# Shaping a nanobody against a DUF4252 protein

The target is a DUF4252 domain-containing protein from Formosa, and the sequence used here may be just one domain of it.

Target sequence: MKAQHSIFILAICFTLFLTSCNSTPTLQTYIVDHQEAPNFTTVDLPLSVLKVDQTKLNEDQKTAYNAIKRLNFLGYKKETTDSDTYLNEKTQVENILNDEAYNELMVINNHGGKFTLKYLGDDDQSIDELIVYGNAKDTGFGILRVLGDDMNPSQIMSLAKVLEQGDVDMSQVEGLVKFFN

The binder is a 126-residue nanobody, with the starting sequence: QVQLQESGGGLVQAGGSLRLSCAASERDSSIKAMGWFRQGPGKEREFAAAIIWSDGKTYYADSVKGRFTISRDNDKNTVYLQMNSLKPDDTAVYYCAASLTSSYKILLRAGYYLYWGQGTQVTVSS

Structure prediction before any mutation:
């Protein structure tokens, strides 16, 4: 290739790079940008460190639990003196999650609060990524990204229903739930 | 655990009517919607109708719109499918199903229903 063609190719690539990024931030970029920010807390755990009493789960719920491989959590803890920062960050996250790429799967209500489950994926049989969003106006908000292998929608809903009803000892997971309280 | 039981299937002449019922074994407040799916001979299971439990809003597949009516009785934990102007192409096993979501886009998809009945056969003779 002639040196002139290489220069044109580099200029085209540079131009394309400069015209990117006028879109709403993705959830991934939001998490990366805020993982060390004040009042934010992050945890990136493989699910293997969270033990659930599987003797209390039916077969579908066990399959759903075992399909989950990684948890990535970002929490914002509201300070009593800074409601404006809380509202600004909450609004940004909610705008990100209102993008058409995120489909609402269900809402969970329990004594720990209201949790909205959204998903990425377009297959009846498998969810690519599950997002759990929770917000308590006096405490803060949290985003849990759930990554897995062959996460089946109805099996995930079955497991989530058990968590809503409190029928299973989820003591290792309760630390994440208590963050919102 | 909630179990769904269909009834009311059978043989009917083309142009006739049939009413299907689906009873839930108990009230489960986490159920947000119920629907009917059907599977004809050699065909994939397909959506027919759904009803949102909280407000009674209904949705229909184009193939049944205007002929089928889904309804509910909250006191009996029962959903109904009134099928009018039946055609031979309506011959199928009809399944009742329940979902934990009220999101319309998802309710068209069988994979987002948690509870399923055993099915009831509807046969429409020409």
């Amino acid at each position: 290739m002639k040196a002139q063609h290489s220069i044109f190719i580099l200029a085209i690539c540079f131009t394309l790079f400069l015209t990117s990024c006028n879109s709403t931030p993705t959830l991934q970029t939001y998490i990366v940008d805020h993982q060390e920010a004040p009042n934010f807390t992050t945890v990136d755990l493989p699910l293997s460190v969270l033990k659930v009493d599987q003797t209390k789960l039916n077969e579908d719920q066990k399959t759903a639990y075992n399909a989950i491989k990684r948890l990535n959590f970002l929490g914002y803890k509201k300070e009593t003196t800074d409601s404006d920062t809380y509202l600004n960050e909450k609004t940004q996250v909610e705008n990100i999650l209102n993008d058409e790429a995120y489909n609402e799967l269900m809402v969970i209500n329990n004594h720990g609060g209201k949790f909205t489950l959204k998903y990425l994926g377009d297959d009846d049989q498998s969810i690519d990524e599950l997002i759990v969003y929770g917000n308590a106006k006096d405490t803060g908000f949290g985003i849990l990204r759930v990554l897995g292998d062959d996460m089946n929608p109805s099996q995930i809903m079955s497991l989530a229903k058990v968590l809503e009803q409190g029928d299973v000892d989820m003591s290792q997971v309760e630390g994440l739930v208590k963050f919102f309280n | 655990q909630v179990q769904l039981q269909e009834s009311g299937g059978g043989l009917v002449q083309a142009g006739g009517s049939l009413r299907l019922s689906c009873a839930a074994s108990e009230r489960d407040s986490s159920i947000k919607a119920m629907g009917w799916f059907r599977q004809g001979p050699g065909k994939e299971r397909e959506f027919a109708a759904a009803i949102i439990w909280s407000d009674g809003k209904t949705y229909y597949a184009d193939s049944v719109k205007g002929r089928f009516t889904i309804s509910r009785d909250n006191d009996k934990n029962t959903v109904y499918l009134q099928m009018n102007s039946l055609k031979p192409d309506d011959t199928a096993v009809y399944y009742c199903a329940a979902s934990l979501t009220s999101s319309y886009k998802i309710l068209l998809r069988a994979g987002y229903y948690l509870y399923w009945g055993q099915g009831t056969q509807v046969t429409v003779s020409s």

The target's site combines a helical face (Pro153, Ser154, Met157, Ser158, Lys161), strand residues (Asn103 to Leu105, Tyr119) and loops, including an acidic run from Asp122 to Asp124. Residues are numbered sequentially along each chain, not by an antibody scheme.

All structures and binding effects here come from computation, not experiment. Each variant is made from, and compared with, the working design, meaning the best so far. At first this is the starting nanobody, which has no reliably modelled position on the target, so its contacts are unknown.

## CDR1 and the near end of CDR3

What does Asp28→Tyr do in the binder's CDR1, where the aspartate has no known partner?

Prediction: Affinity falls. The binder's position remains uncertain, so no contact explains the loss.

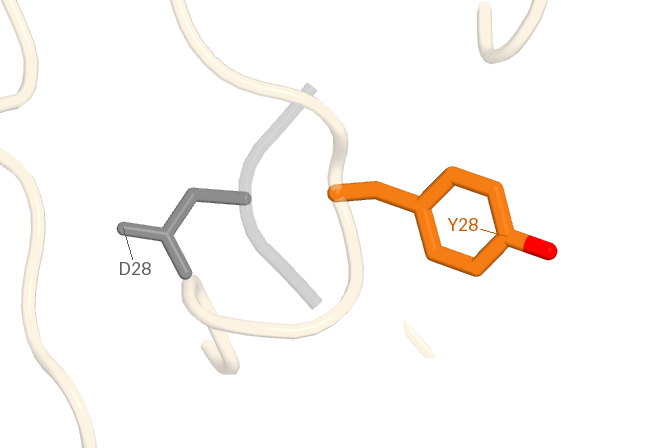
Asp28→Tyr, with the old binder laid onto the new pose and no target residue near enough to draw; close-ups show old side chains in gray, new ones in orange and target residues in blue. In every panel, a dashed line is a polar contact in that particular model; the text goes by what most predictions agree on, which may be fewer bonds.

How does Leu100→Trp fare in the binder's CDR3, where the leucine's contacts are also unknown?

Prediction: The large indole ring lowers predicted affinity, and the nanobody still finds no definite place on the target.

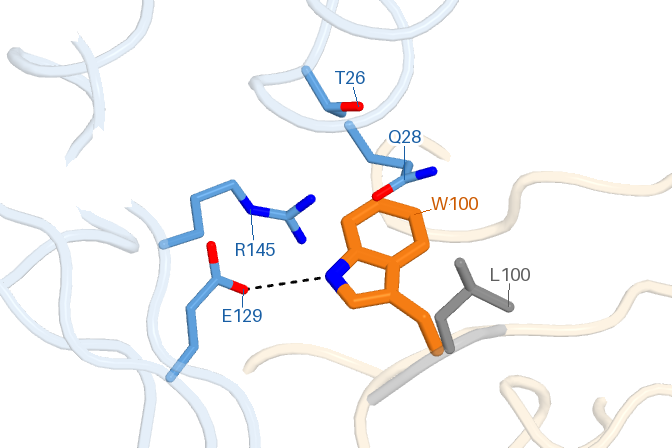
Leu100→Trp, with the old binder overlaid on the new pose, near target Thr26, Gln28, Glu129 and Arg145.

What if the same leucine gives way to a positive charge, with Leu100→Arg?

Prediction: Predicted affinity drops. The target offers several acidic residues, but no dependable pairing with the arginine emerges.

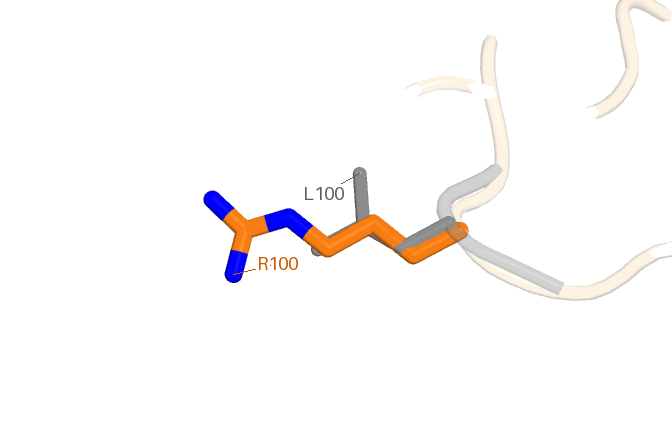
Leu100→Arg, with the old binder overlaid on the new pose and no target residue within drawing range.

Next door, binder Thr101 has no established contact. What comes of Thr101→Ile?

Prediction: Modelled binding weakens. Isoleucine keeps threonine's branched shape but lacks its hydroxyl, which may matter, though the docking is too uncertain to tell.

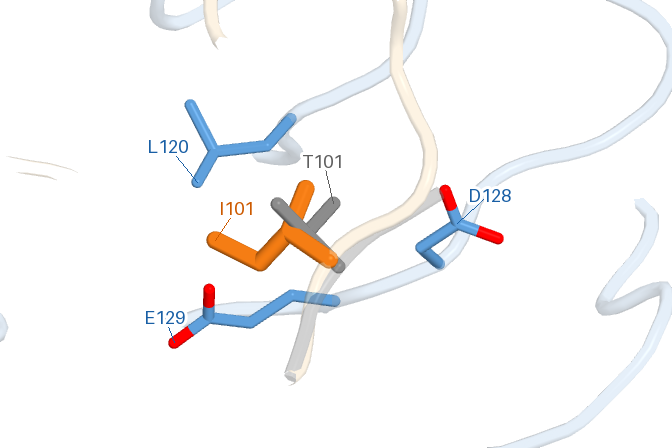
Thr101→Ile, with the old binder overlaid on the new pose, near target Leu120, Asp128 and Glu129.

## Along the CDR3 loop

Does Arg109→His change anything, at a binder position whose partners are unknown?

Prediction: Affinity stays about level. Trading a long, charged side chain for a mostly neutral ring leaves the binding mode unresolved, and the swap is not kept.

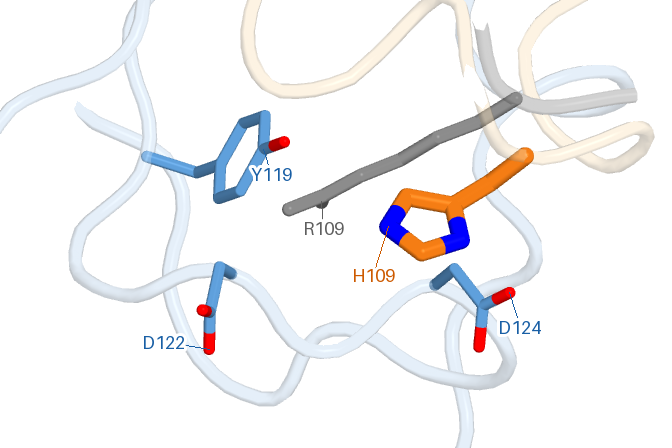
Arg109→His, with target Tyr119, Asp122 and Asp124.

Binder Tyr113 cannot be placed against the target either. What follows from Tyr113→Phe?

Prediction: Removing the hydroxyl lowers predicted affinity. There is no trustworthy complex to show why.

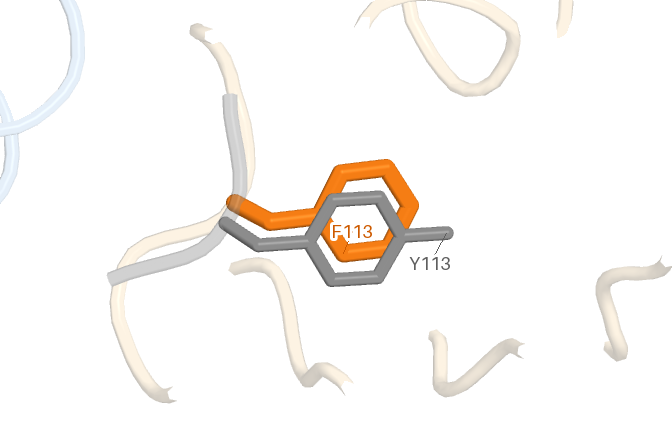
Tyr113→Phe, with no target residue close enough to appear.

Back at binder Leu100, still without a defined partner, how does Leu100→Phe compare?

Prediction: Predicted affinity declines, with the placement still in doubt. Tryptophan, arginine and phenylalanine are all larger than leucine, so room may be limited here.

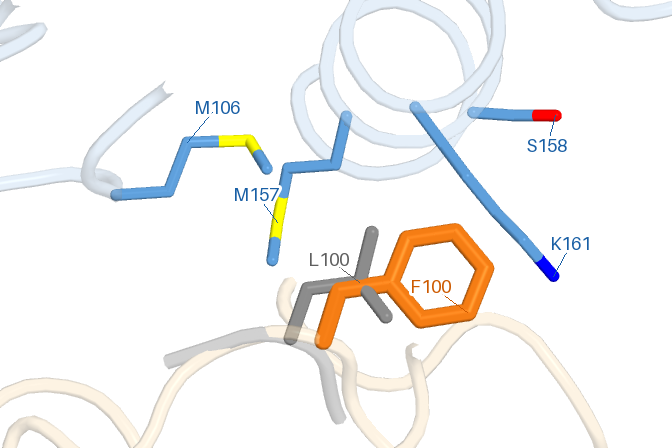
Leu100→Phe, with target Met106, Met157, Ser158 and Lys161.

What happens when Tyr112→Glu, Leu114→Thr and Tyr115→Leu together replace binder residues of unknown contacts?

Prediction: The combination reduces predicted affinity and yields no settled complex. It removes two aromatic rings and adds a charge, but no single swap can be blamed.

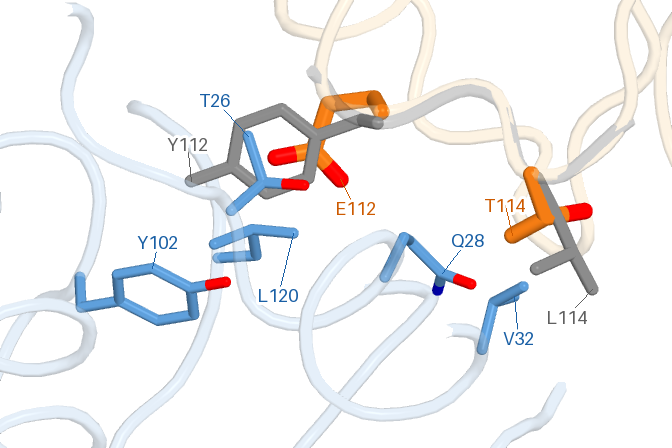
Tyr112→Glu and Leu114→Thr, with the old binder overlaid on the new pose, near target Thr26, Gln28, Val32, Tyr102 and Leu120.

What about changing only the first of those binder residues, with Tyr112→Leu?

Prediction: Down goes predicted affinity, again without a clear docking. Leucine is hydrophobic but not flat, so an aromatic ring may be what suits this position.

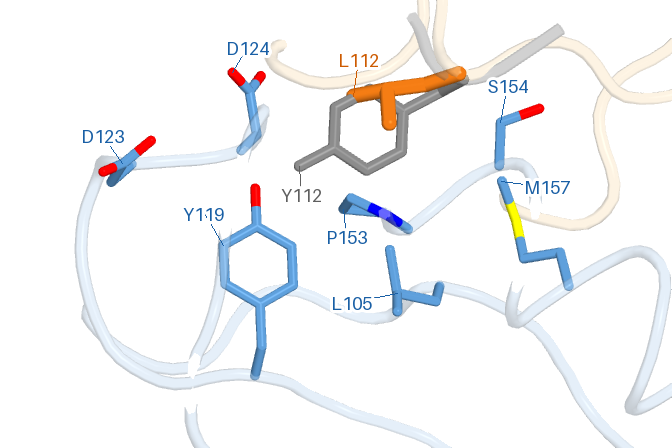
Tyr112→Leu, with target Leu105, Tyr119, Asp124, Pro153 and Met157.

Binder Lys105 has no assigned partner. What is the effect of reversing its charge with Lys105→Asp?

Prediction: Affinity falls. Extra negative charge could be unwelcome near an acidic surface, but with the binder's position undetermined this is a guess.

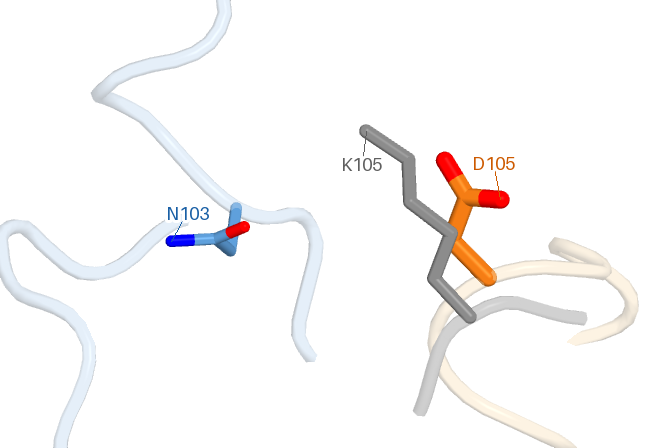
Lys105→Asp, with target Asn103.

And what does Tyr115→Asp do, replacing a binder ring that has no known contact?

Prediction: The variant has lower predicted affinity. Its orientation on the target stays unclear, and so does the cause.

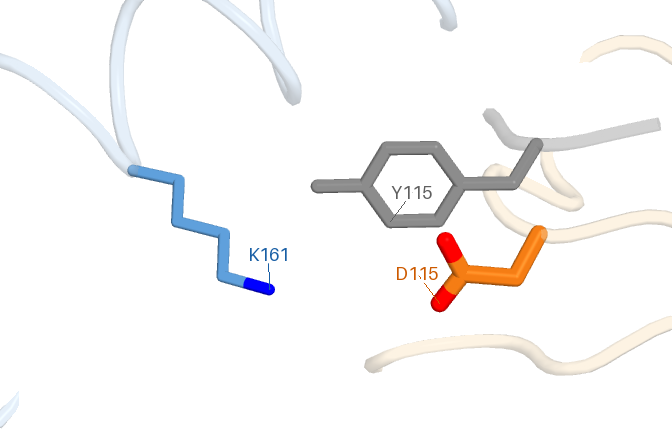
Tyr115→Asp, with target Lys161.

## Facing the target's strands and acidic loop

Binder Ile106 sits mid-CDR3, its contacts unknown. What happens when Ile106→Gly removes the side chain?

Prediction: Predicted affinity rises, and the nanobody now takes up a definite position. The glycine itself makes no consistent contact with the target. It probably helps by clearing bulk, or by letting the loop bend in a way isoleucine resists. This variant becomes the working design.

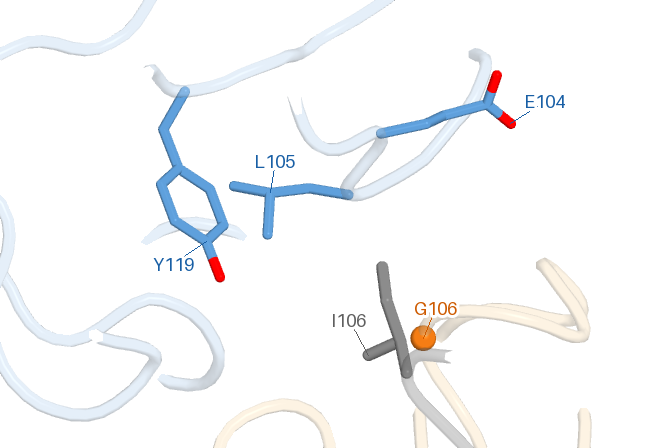
Ile106→Gly, with target Glu104, Leu105 and Tyr119.

Binder Ala110 just grazes the target's Asp124 and Gln125. How does Ala110→Arg fare?

Prediction: Affinity falls, and the binder's placement becomes uncertain again. Arginine might seem a natural partner for aspartate, but it may be too long for this spot.

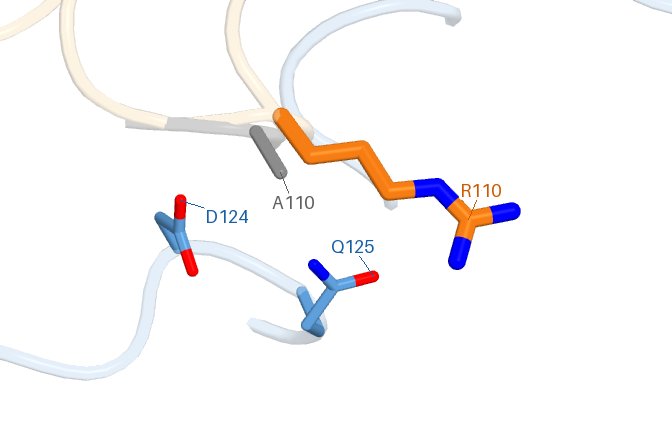
Ala110→Arg, with target Asp124 and Gln125.

What do Ala110→His, Tyr112→Phe and Leu114→Asn do together? Besides the alanine's light touch on that target loop, binder Tyr112 hydrogen-bonds to the backbone of target Glu104 and rests against target Glu104, Leu105, Tyr119 and Met157. Binder Leu114 lies against target Asp60, Ser154 and Gln155.

Prediction: Predicted affinity climbs sharply. Binder His110 leans on target Gln125 and hydrogen-bonds to it. Binder Phe112 nestles among target Leu105, Tyr119, Pro153 and Met157, a largely hydrophobic patch. Binder Asn114 sits against target Ser154 and bonds to its backbone.

The rest of the loop adjusts too. Binder Gly111 now bonds to target Asp124 backbone to backbone, binder Ser103 bonds to the target's Glu104 backbone, and binder Lys105 replaces Arg109 as the partner of target Asn103. Binder Leu100 leaves target Ser158. The likely gain is a better match, with polar groups facing polar ones and a bare ring on the hydrophobic patch, though this variant cannot divide the credit. All three swaps join the working design.

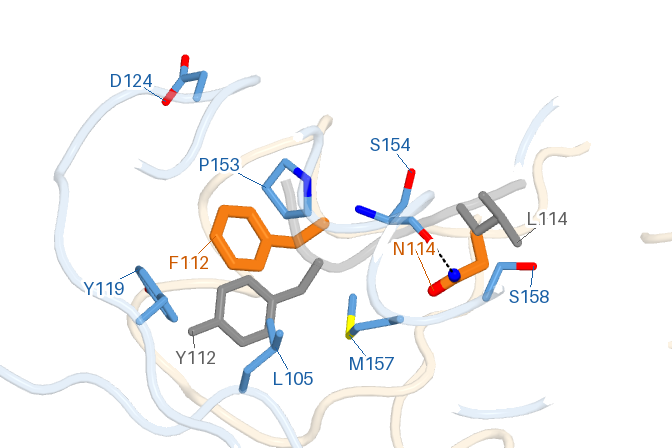
Tyr112→Phe and Leu114→Asn, with target Leu105, Tyr119, Asp124, Pro153, Ser154 and Met157.

With binder Phe112 seated on target Leu105, Tyr119, Pro153 and Met157, what does restoring its hydroxyl through Phe112→Tyr do?

Prediction: There is a large fall in predicted affinity. The tyrosine keeps those neighbors, touches target Asp124 and even hydrogen-bonds to target Tyr119. However, binder Gly111 loses its backbone bond with target Asp124, and binder Asn114 no longer nestles against target Ser154. Fitting the hydroxyl in probably displaces the loop, costing more than the new bond returns. This isolates phenylalanine as important in the working design.

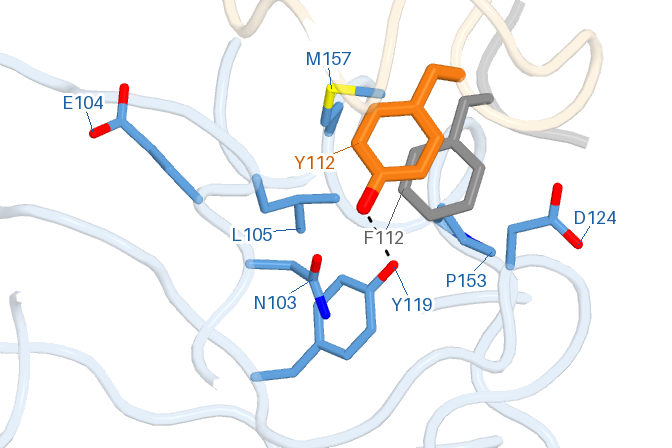
Phe112→Tyr, with target Leu105, Tyr119, Asp124, Pro153 and Met157.

Binder Ser103 hydrogen-bonds to the backbone of target Glu104. What comes of Ser103→Asp?

Prediction: Affinity rises steeply. The aspartate instead lies against target Tyr119 and hydrogen-bonds to it. Binder Thr101 gains contact with target Leu105, and binder Arg109 bonds to the backbone of target Gly121, while binder Lys105 lets go of target Asn103. A carboxylate is a good acceptor for a tyrosine hydroxyl, and that anchor may seat the whole loop better despite the acidic surroundings. The working design takes on this swap.

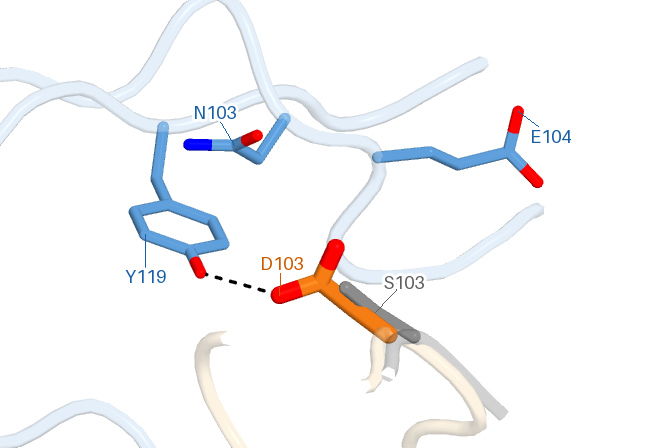
Ser103→Asp, with target Asn103, Glu104 and Tyr119.

The backbone of binder Gly106 now hydrogen-bonds to target Tyr119. How does Gly106→Phe change things?

Prediction: Predicted affinity plunges, and the complex loses its defined arrangement. Both isoleucine and phenylalanine do worse than glycine here, which suggests that the backbone needs a close approach or a turn that bulky residues obstruct.

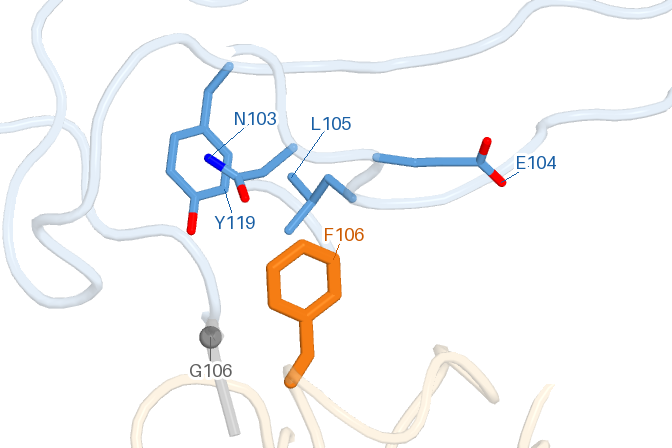
Gly106→Phe, with target Asn103, Glu104, Leu105 and Tyr119.

## Facing the target's helix

What is the joint effect of Leu100→Ile, Asn114→Gly and Tyr115→Trp? Binder Leu100 rests on target Met157, binder Asn114 touches target Ser154 and bonds to its backbone, and binder Tyr115 has no lasting target contact.

Prediction: Together they cut predicted affinity heavily. Binder Ile100 reaches target Met157, Ser158 and Lys161, binder Gly114 bonds to target Ser154 through its own backbone, and binder Trp115 finds no regular partner. Hydrogen bonds also form from binder Lys105 to target Asn103 and from the binder's Gly111 backbone to target Asn152.

But binder Thr101 loses both its backbone partner and its close fit at target Leu105, and binder Asp103 loses its bond to target Tyr119. The loop seems to gain on the helix at the expense of its hold on the strands. Which swap is responsible is unknown, and none is kept.

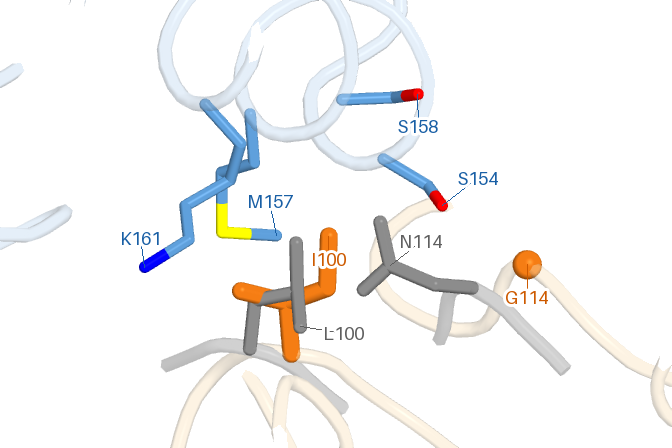
Leu100→Ile and Asn114→Gly, with target Ser154, Met157, Ser158 and Lys161.

## The assembled interface

Which design is best overall? It is the one carrying Ser103→Asp, Ile106→Gly, Ala110→His, Tyr112→Phe and Leu114→Asn, all in CDR3. Its predicted affinity is far above that of the starting nanobody, and its interface is modelled with confidence.

Final sequence: QVQLQESGGGLVQAGGSLRLSCAASERDSSIKAMGWFRQGPGKEREFAAAIIWSDGKTYYADSVKGRFTISRDNDKNTVYLQMNSLKPDDTAVYYCAASLTSDYKGLLRHGFYNYWGQGTQVTVSS

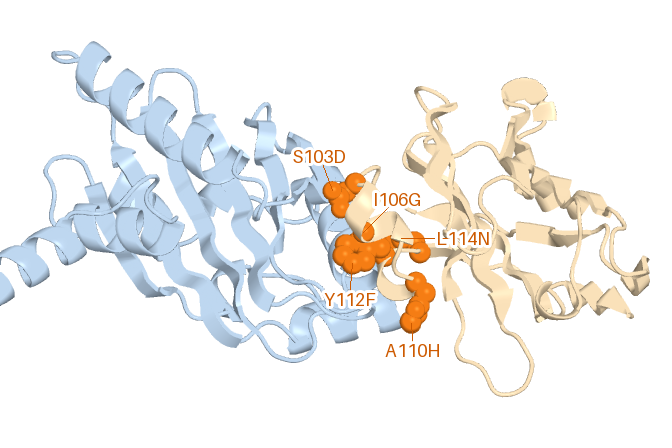
The whole final complex, with the target in pale blue, the binder in pale orange and side chains that differ from the start as orange spheres.

## What this target wants from a binder

The predictions favor a CDR3 that spans the target's strands, acidic loop and helix. At its center, binder position 112 is best served by a plain aromatic ring, with phenylalanine lying on target Leu105, Tyr119 and Pro153. Binder Asp103 supplies a short hydrogen-bond acceptor for target Tyr119, and glycine at binder position 106 lets the backbone bond to that same tyrosine. Binder Leu100 and Thr101 cover target Met157, with the threonine also bonding to the target's Leu105 backbone.

Around this core, the models favor polar partners. Binder Arg109 bonds to the target's Gly121 backbone and lies along target Asp122 and Asp124, binder His110 rests on target Gln125, and binder Asn114 bonds to the target's Ser154 backbone. The histidine and asparagine were never tested singly. Binder Gly111 links target Asp124 and Ser154 through backbone bonds. From CDR1, binder Asp28 forms a salt bridge with target Lys161, and binder Ser30 hydrogen-bonds to that lysine.

The predictions argue against bulk at binder position 106, a hydroxyl on the ring at 112 and arginine at 110. With less structural support, they also discourage enlarging binder Leu100 or replacing binder Asp28 or Thr101 with more hydrophobic residues. Above all, they disfavor gaining a local contact at the cost of the bonds that hold the rest of the loop in place.